# Tuning an antibody against ribosomal protein uS17

The starting design is an antibody Fv that sits across loops and strands of uS17, a protein of the bacterial small ribosomal subunit.

Target sequence: MRKTKQGVVVSNKMEKTVVVLVERKFPHPFYGKIVSAKTKFKAHDEKNECQIGDVVEISETRPISRDKRWRITKIMGKTVIKKQHLPKTTKKEESGDSATK

Starting design: VH: QVQLVQSGAEVKKPGSSVKVSCKASGGDFKNHLMHWVRQAPGQGLEYLGYINPRNGKANYNEKFKGRVTITADKSTSTAYMELSSLRSEDTAVYYCARVSRGYLGPDEDYWGQGTMVTVSS VL: DVVMTQSPLSLPVTLGQPASISCRSSQSLQDIMGLTYLYWFQQRPGQSPRRLIYKVSNRDSGVPDRFSGSGSGTDFTLKISRVEAEDVGVYYCMQDRRRLWTFGQGTKLEIK

The two are predicted to dock like this:
Amino acid sequence: MRKTKQGVVVSNKMEKTVVVLVERKFPHPFYGKIVSAKTKFKAHDEKNECQIGDVVEISETRPISRDKRWRITKIMGKTVIKKQHLPKTTKKEESGDSATK
Amino acid sequence: QVQLVQSGAEVKKPGSSVKVSCKASGGDFKNHLMHWVRQAPGQGLEYLGYINPRNGKANYNEKFKGRVTITADKSTSTAYMELSSLRSEDTAVYYCARVSRGYLGPDEDYWGQGTMVTVSS
Amino acid sequence: DVVMTQSPLSLPVTLGQPASISCRSSQSLQDIMGLTYLYWFQQRPGQSPRRLIYKVSNRDSGVPDRFSGSGSGTDFTLKISRVEAEDVGVYYCMQDRRRLWTFGQGTKLEIK
Repeated sequence: MRKTKQGVVVSNKMEKTVVVLVERKFPHPFYGKIVSAKTKFKAHDEKNECQIGDVVEISETRPISRDKRWRITKIMGKTVIKKQHLPKTTKKEESGDSATK
Repeated sequence: QVQLVQSGAEVKKPGSSVKVSCKASGGDFKNHLMHWVRQAPGQGLEYLGYINPRNGKANYNEKFKGRVTITADKSTSTAYMELSSLRSEDTAVYYCARVSRGYLGPDEDYWGQGTMVTVSS
Repeated sequence: DVVMTQSPLSLPVTLGQPASISCRSSQSLQDIMGLTYLYWFQQRPGQSPRRLIYKVSNRDSGVPDRFSGSGSGTDFTLKISRVEAEDVGVYYCMQDRRRLWTFGQGTKLEIK
């Protein structure tokens, strides 16, 4: 069973390694306002593809190093849009992914 | 700070190719995307594509239908944009740009000085 | 493909008066993490573009506080509270949701 998380790349300076900030939000039990908890994870980026500010999915994997147990599985702004969250309309498509204008 | 210096103006005939260079000074070339944008006289900005110098992969605006090729040379910190099968409507100033999304605050907004490419018979 | 539509395309303004530029995208610019990839650029006559605003409402370093951005989803606005002579130029909205940029048509701001 493999855990996944979503977060934002905050560092890409290391070879094949990025730091991903994962934020969890929840309502405060007394006041109801939203509070957050943030954790940084090192994730493997085999293709050196990530840029700071990319929204990514990371997946738990066998330890690659002492403190790297995660790998990049998707760069969310560049991957196929998930069907169940899309408006179903529209229209002409040119690739398997596509939104056409 | 980073400075982007582009190659000089070019005059080309229809059907030929042009290759514009963009040399970055100030370091860290490989860790940032390099974008290419053009502007025809009196017109707005038009996006061409980008290169990731770290892995050499480029992505293009579909409008250019395989006429554009973007490359990078990490050893010289230089990016290149080549446009083939030139037409008169390709007459424009071509810019390279290193512009971040600004996730950690304002960090990268660097533009080359522009390269005028004129296509005429 | 994300289409960006600006209005007005020509904006004559009296010096010292406010200016407002609208930008609409054909798709939401917000990602699953809530970040919104809308940017404003200024191009002064004869110069390269310069980013003014990143992620809807954040001013770049060195941008005067008379510039402000607002909006959400698909509708965005750039405002200049009091136009100065140095503000003459063309203003572009731009989206960067999927790294392939799309610019609006541009709004030419002139002092009348």

Numbering is sequential along each chain. Heavy-chain Asn31, Asn52, Arg54 and Asn55 make polar contacts with the target loops bearing Asn12, Glu15, Lys47 and Asn48. Heavy-chain Tyr103 and light-chain Met33 lie against the strands, while heavy-chain Arg101 and light-chain Arg99 form salt bridges with target Asp54.

Nothing here is measured: the structures are predicted, and each change's effect is inferred from how the model scores the interface.

## Heavy-chain N55Y

Asn55 in CDR-H2 hydrogen-bonds to the backbone of target Lys47. How does tyrosine fare in its place?

Result: The design is expected to be a much weaker binder than its parent, the starting design. No reliable pose emerges, but a bulky ring probably cannot reproduce the short amide's hydrogen bond.

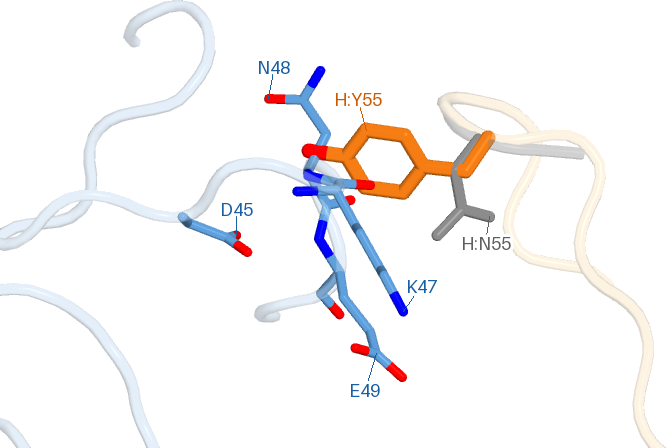
Heavy-chain N55Y overlaid on the parent's pose, with the old side chain gray, the new one orange, and target residues including Lys47 and Asn48 blue. In every panel, a dashed line is a polar contact in that particular model; the description keeps to bonds found in a majority of the models.

## Heavy-chain K30H and N55Y, light-chain M33L

Heavy-chain Lys30 grazes target Glu15, heavy-chain Asn55 bonds to target Lys47, and light-chain Met33 rests on target Gln6 and Val55. What if they become histidine, tyrosine and leucine?

Result: The combination comes out behind in the prediction, and its placement is uncertain. N55Y, unfavorable alone, is a plausible cause.

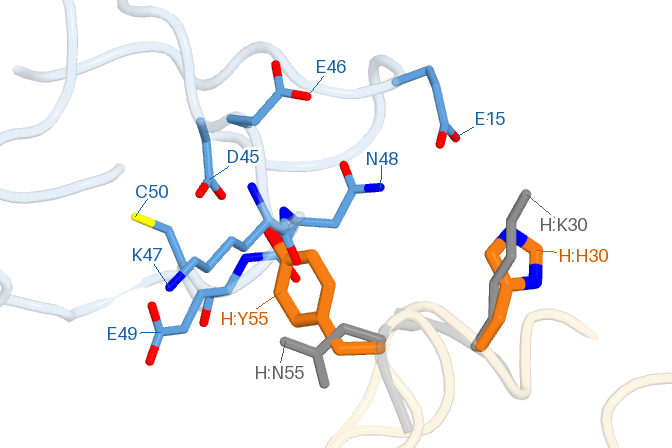
Heavy-chain N55Y and K30H overlaid near target Glu15, Lys47 and Asn48.

## Heavy-chain N55F

Can phenylalanine stand in for Asn55 beside the backbone of target Lys47?

Result: This change is predicted to be harmful, with no dependable pose. Both rings tried here lose ground, suggesting that the site prefers a compact polar group.

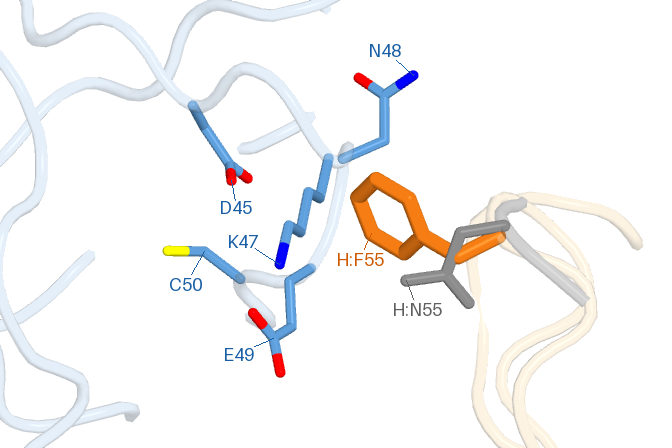
Heavy-chain N55F overlaid near target Lys47 and Asn48.

## Heavy-chain R54S

Arg54 in CDR-H2 forms a salt bridge with target Glu15, and both leans on and hydrogen-bonds to target Asn48. What does serine do here?

Result: The design is far inferior by the score. Its contacts are unresolved, though serine is uncharged and probably too short to span the two target loops.

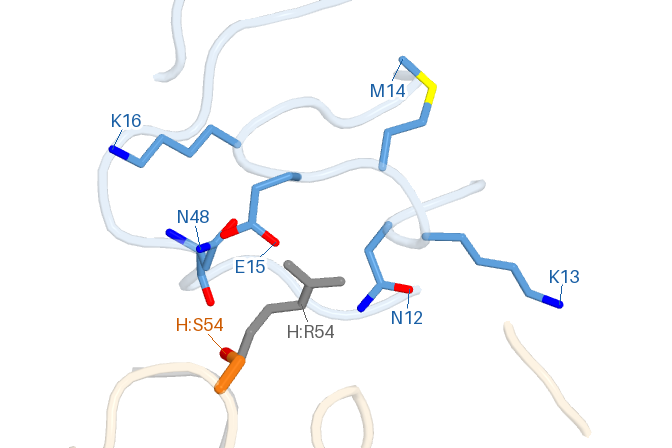
Heavy-chain R54S overlaid near target Glu15 and Asn48.

## Heavy-chain R54Y, light-chain I32L and R98L

Heavy-chain Arg54 engages target Glu15 and Asn48. Light-chain Ile32 brushes target Gln6 and Val55, and light-chain Arg98 lies against target Gly77 and Ile81. How do a tyrosine and two leucines compare?

Result: A weaker binder is expected, and the model cannot place it confidently. Losing the charge beside target Glu15 may matter, but this design cannot separate the three changes.

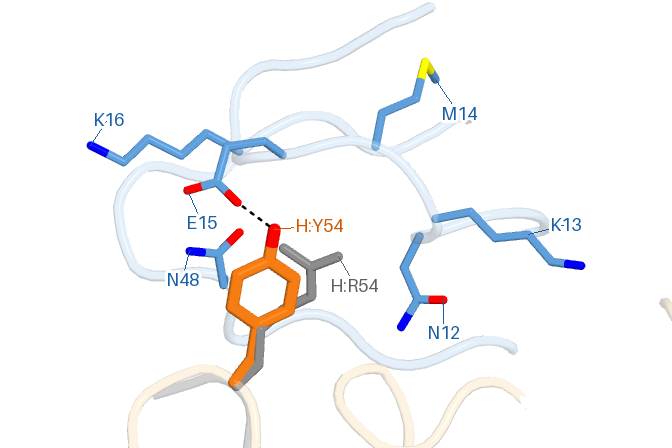
Heavy-chain R54Y with target Asn12, Glu15 and Asn48.

## Heavy-chain L33P

Leu33 in CDR-H1 rests against target Gln51. What follows from putting proline there?

Result: The change is predicted to be harmless but no gain, so leucine stays. Proline still meets target Gln51, perhaps serving the same purpose. As the pose shifts, heavy-chain Asn31 reaches target Lys13 and heavy-chain Asn55 bonds to the backbone of target Asn48, while light-chain Arg98 leaves target Ile81.

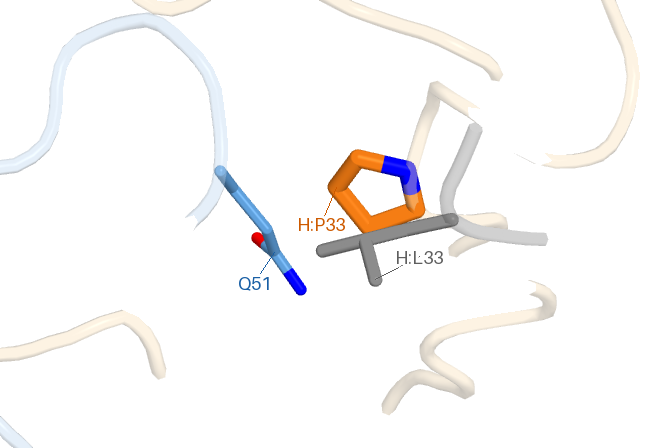
Heavy-chain L33P with target Gln51.

## Light-chain M33F

Met33 in CDR-L1 covers the target's strand residues Gln6 and Val55. Does phenylalanine suit this patch?

Result: It comes out behind in the prediction, without a trustworthy pose. A rigid ring may fit the strands less readily than flexible methionine.

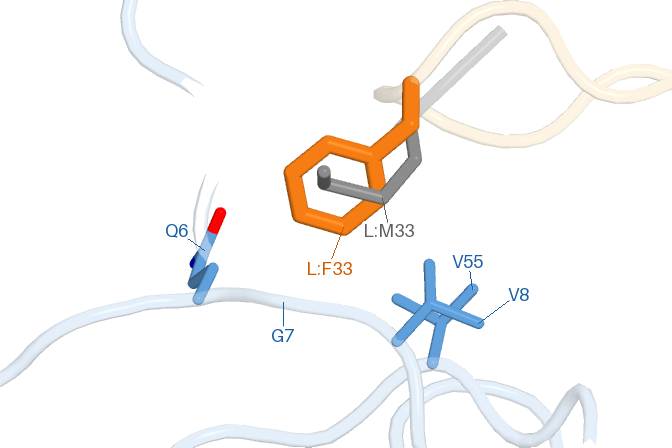
Light-chain M33F overlaid near target Gln6, Val8 and Val55.

## Heavy-chain R54Y

What if tyrosine replaces Arg54, the partner of target Glu15 and Asn48, with nothing else changed?

Result: The design is inferior by the score, and its pose is unsettled. Like serine, tyrosine lacks a positive charge, and its bulk apparently does not compensate.

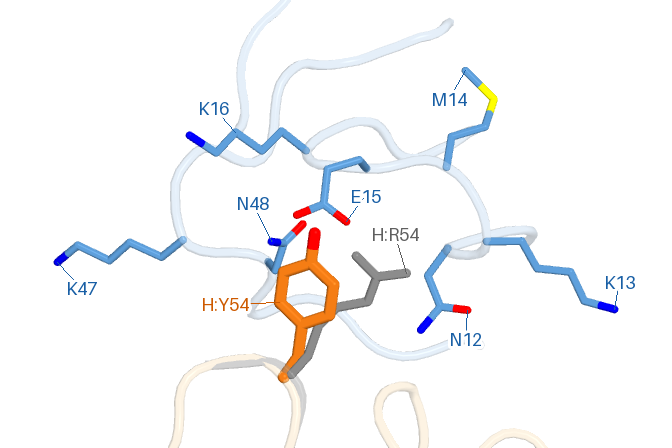
Heavy-chain R54Y overlaid near target Glu15, Lys47 and Asn48.

## Heavy-chain R54K

Arg54 presents a flat guanidinium group near target Glu15 and Asn48. How does lysine, which ends in a charged amine, compare?

Result: This design is expected to be a much stronger binder and becomes the parent. Lys54 hydrogen-bonds to the backbone of target Asn12 and Met14 and lies along target Glu15 and Asn48. In the shifted pose, heavy-chain Lys30 takes over the salt bridge with Glu15, heavy-chain Leu33 gains a backbone hydrogen bond to target Gln51, and light-chain Arg98 loses target Ile81. The compact amine probably fits the loop's carbonyls better than guanidinium does.

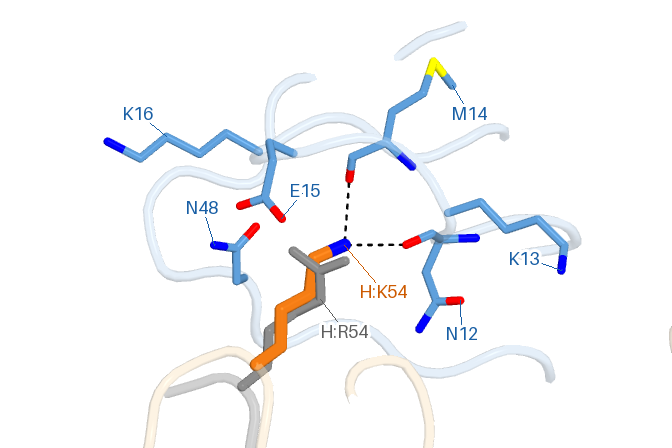
Heavy-chain R54K with target Asn12, Met14, Glu15 and Asn48.

## Heavy-chain N31D, K54Q and A58L

Heavy-chain Asn31 bonds through its backbone to target Asn12, Lys54 holds the same target loop, and Ala58 has no steady contact. What do aspartate, glutamine and leucine bring?

Result: The design falls far behind in the prediction and has no reliable pose. Removing a positive charge and adding a negative one near the loop bearing target Glu15 could explain this, though no change is isolated.

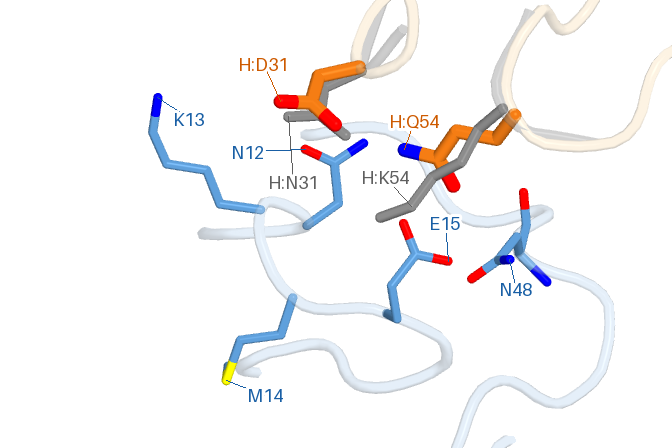
Heavy-chain K54Q and N31D overlaid near target Asn12, Met14 and Glu15.

## Light-chain R98H

Arg98 in CDR-L3 now only skims the target loop from Gly77 to Val80. Does histidine make a difference?

Result: The two are about level by the score, and the parent stays. His98 rests on target Thr79 and bonds to it through its own backbone, contacts that apparently add little.

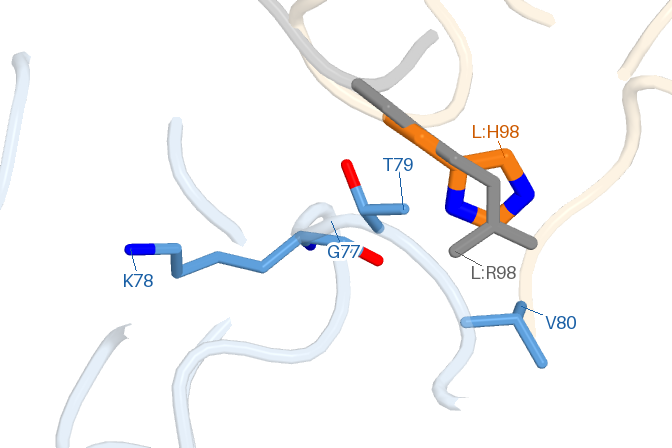
Light-chain R98H with target Gly77 through Val80.

## Heavy-chain D28N

Asp28 in CDR-H1 makes glancing contact with target Lys13. What is the effect of neutral asparagine?

Result: The change is predicted to be harmless, but offers no advantage and is not kept. Asn28 has no persistent target contact, suggesting a peripheral position.

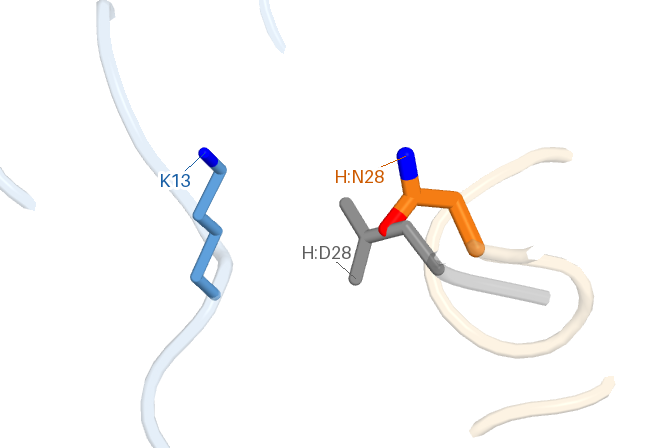
Heavy-chain D28N with target Lys13.

## Heavy-chain H32Q and S100Q, light-chain R98L

Heavy-chain His32 grazes target Gln51, heavy-chain Ser100 has no steady contact, and light-chain Arg98 skims target Gly77 to Val80. How do two glutamines and a leucine fare?

Result: Together they come out ahead in the prediction, and all three are carried forward. Leu98 settles on target Gly77 and Thr79, while neither glutamine gains a contact. The pose shifts, pressing heavy-chain Asn55, Arg101 and Tyr103 against target Asn48, Ile52 and Val10, respectively. Heavy-chain Leu33 loses its bond to target Gln51, and Arg101 its salt bridge with target Asp54. Closer packing may outweigh those losses, but no single change can be credited.

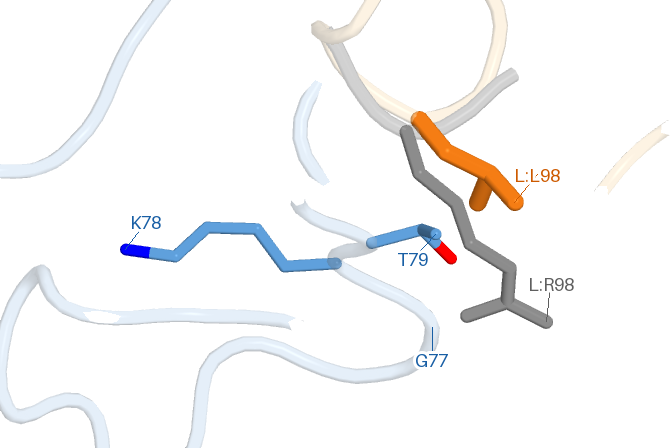
Light-chain R98L with target Gly77, Lys78 and Thr79, the parent overlaid on the new pose.

## Light-chain L100E

Leu100 in CDR-L3 has no lasting contact with the target. What happens when it becomes glutamate?

Result: The design roughly ties with the parent in the prediction, so leucine remains. Although the pose moves, Glu100 also finds no steady partner, which may be why its charge matters little.

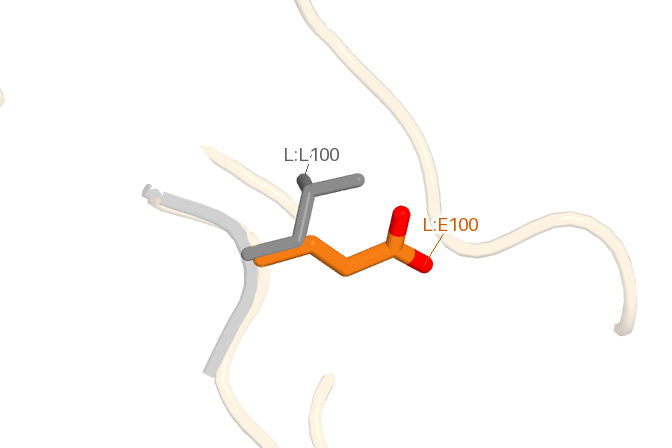
Light-chain L100E, the parent overlaid on the new pose, with no target residue close enough to draw.

## Light-chain D96A

Asp96, also in CDR-L3, likewise lacks a steady target contact. What happens when it becomes alanine?

Result: The change is predicted to be helpful and is kept. Ala96 makes no steady contact either, but the pose shifts. Light-chain Leu98 reaches target Val80, light-chain Arg99 bonds backbone to backbone with target Gly77, and heavy-chain Leu33 regains its bond to target Gln51. Heavy-chain Asn55 and Arg101 and light-chain Arg99 stop packing against target Asn48, Ile52 and Gln51, respectively. The benefit seems indirect, perhaps arising from the loop's shape or charge.

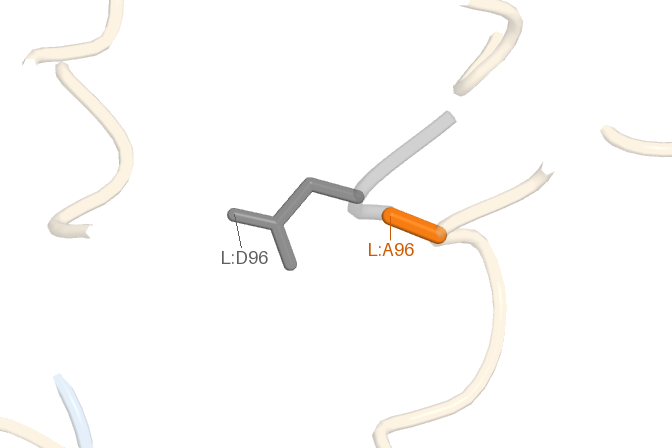
Light-chain D96A, with no target residue close enough to draw.

## What uS17 wants from a binder

The best design carries heavy-chain H32Q, R54K and S100Q with light-chain D96A and R98L. It is far superior to the start by the score, and its interface is predicted with moderate confidence.

Final design: VH: QVQLVQSGAEVKKPGSSVKVSCKASGGDFKNQLMHWVRQAPGQGLEYLGYINPKNGKANYNEKFKGRVTITADKSTSTAYMELSSLRSEDTAVYYCARVQRGYLGPDEDYWGQGTMVTVSS VL: DVVMTQSPLSLPVTLGQPASISCRSSQSLQDIMGLTYLYWFQQRPGQSPRRLIYKVSNRDSGVPDRFSGSGSGTDFTLKISRVEAEDVGVYYCMQARLRLWTFGQGTKLEIK

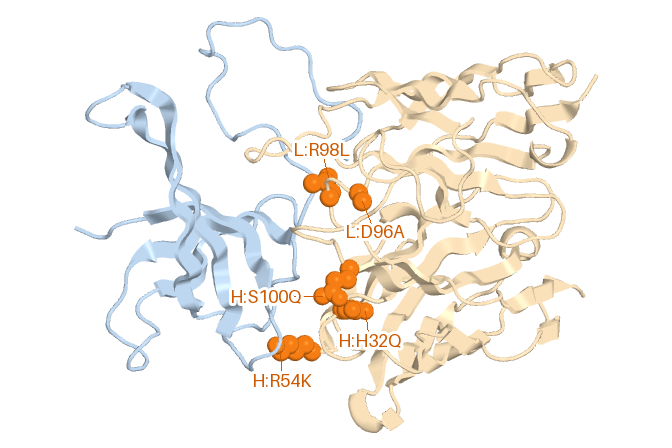
The whole final complex, with the target pale blue, the binder pale orange and side chains that differ from the start as orange spheres.

The predictions favor polar heavy-chain residues that grip the backbone of the target's loops: lysine at 54 for Asn12 and Met14, and compact asparagines at 52 and 55 for the loop bearing Lys47 and Asn48. Heavy-chain Lys30 supplies a positive charge for target Glu15, and leucine or proline at heavy-chain 33 covers target Gln51.

On the strands, the modelled contacts are largely hydrophobic, with heavy-chain Tyr103 over target Val8, Val10 and Leu21, and light-chain Ile32 and Met33 over target Val55. Light-chain Arg99 pairs with target Asp54, and alanine is preferred to aspartate at light-chain 96. Light-chain Leu98 meets target Gly77 and Val80, though it is only tested alongside other changes.

The predictions disfavor aromatic rings at heavy-chain 54 and 55, phenylalanine at light-chain 33, and loss of the positive charge at heavy-chain 54.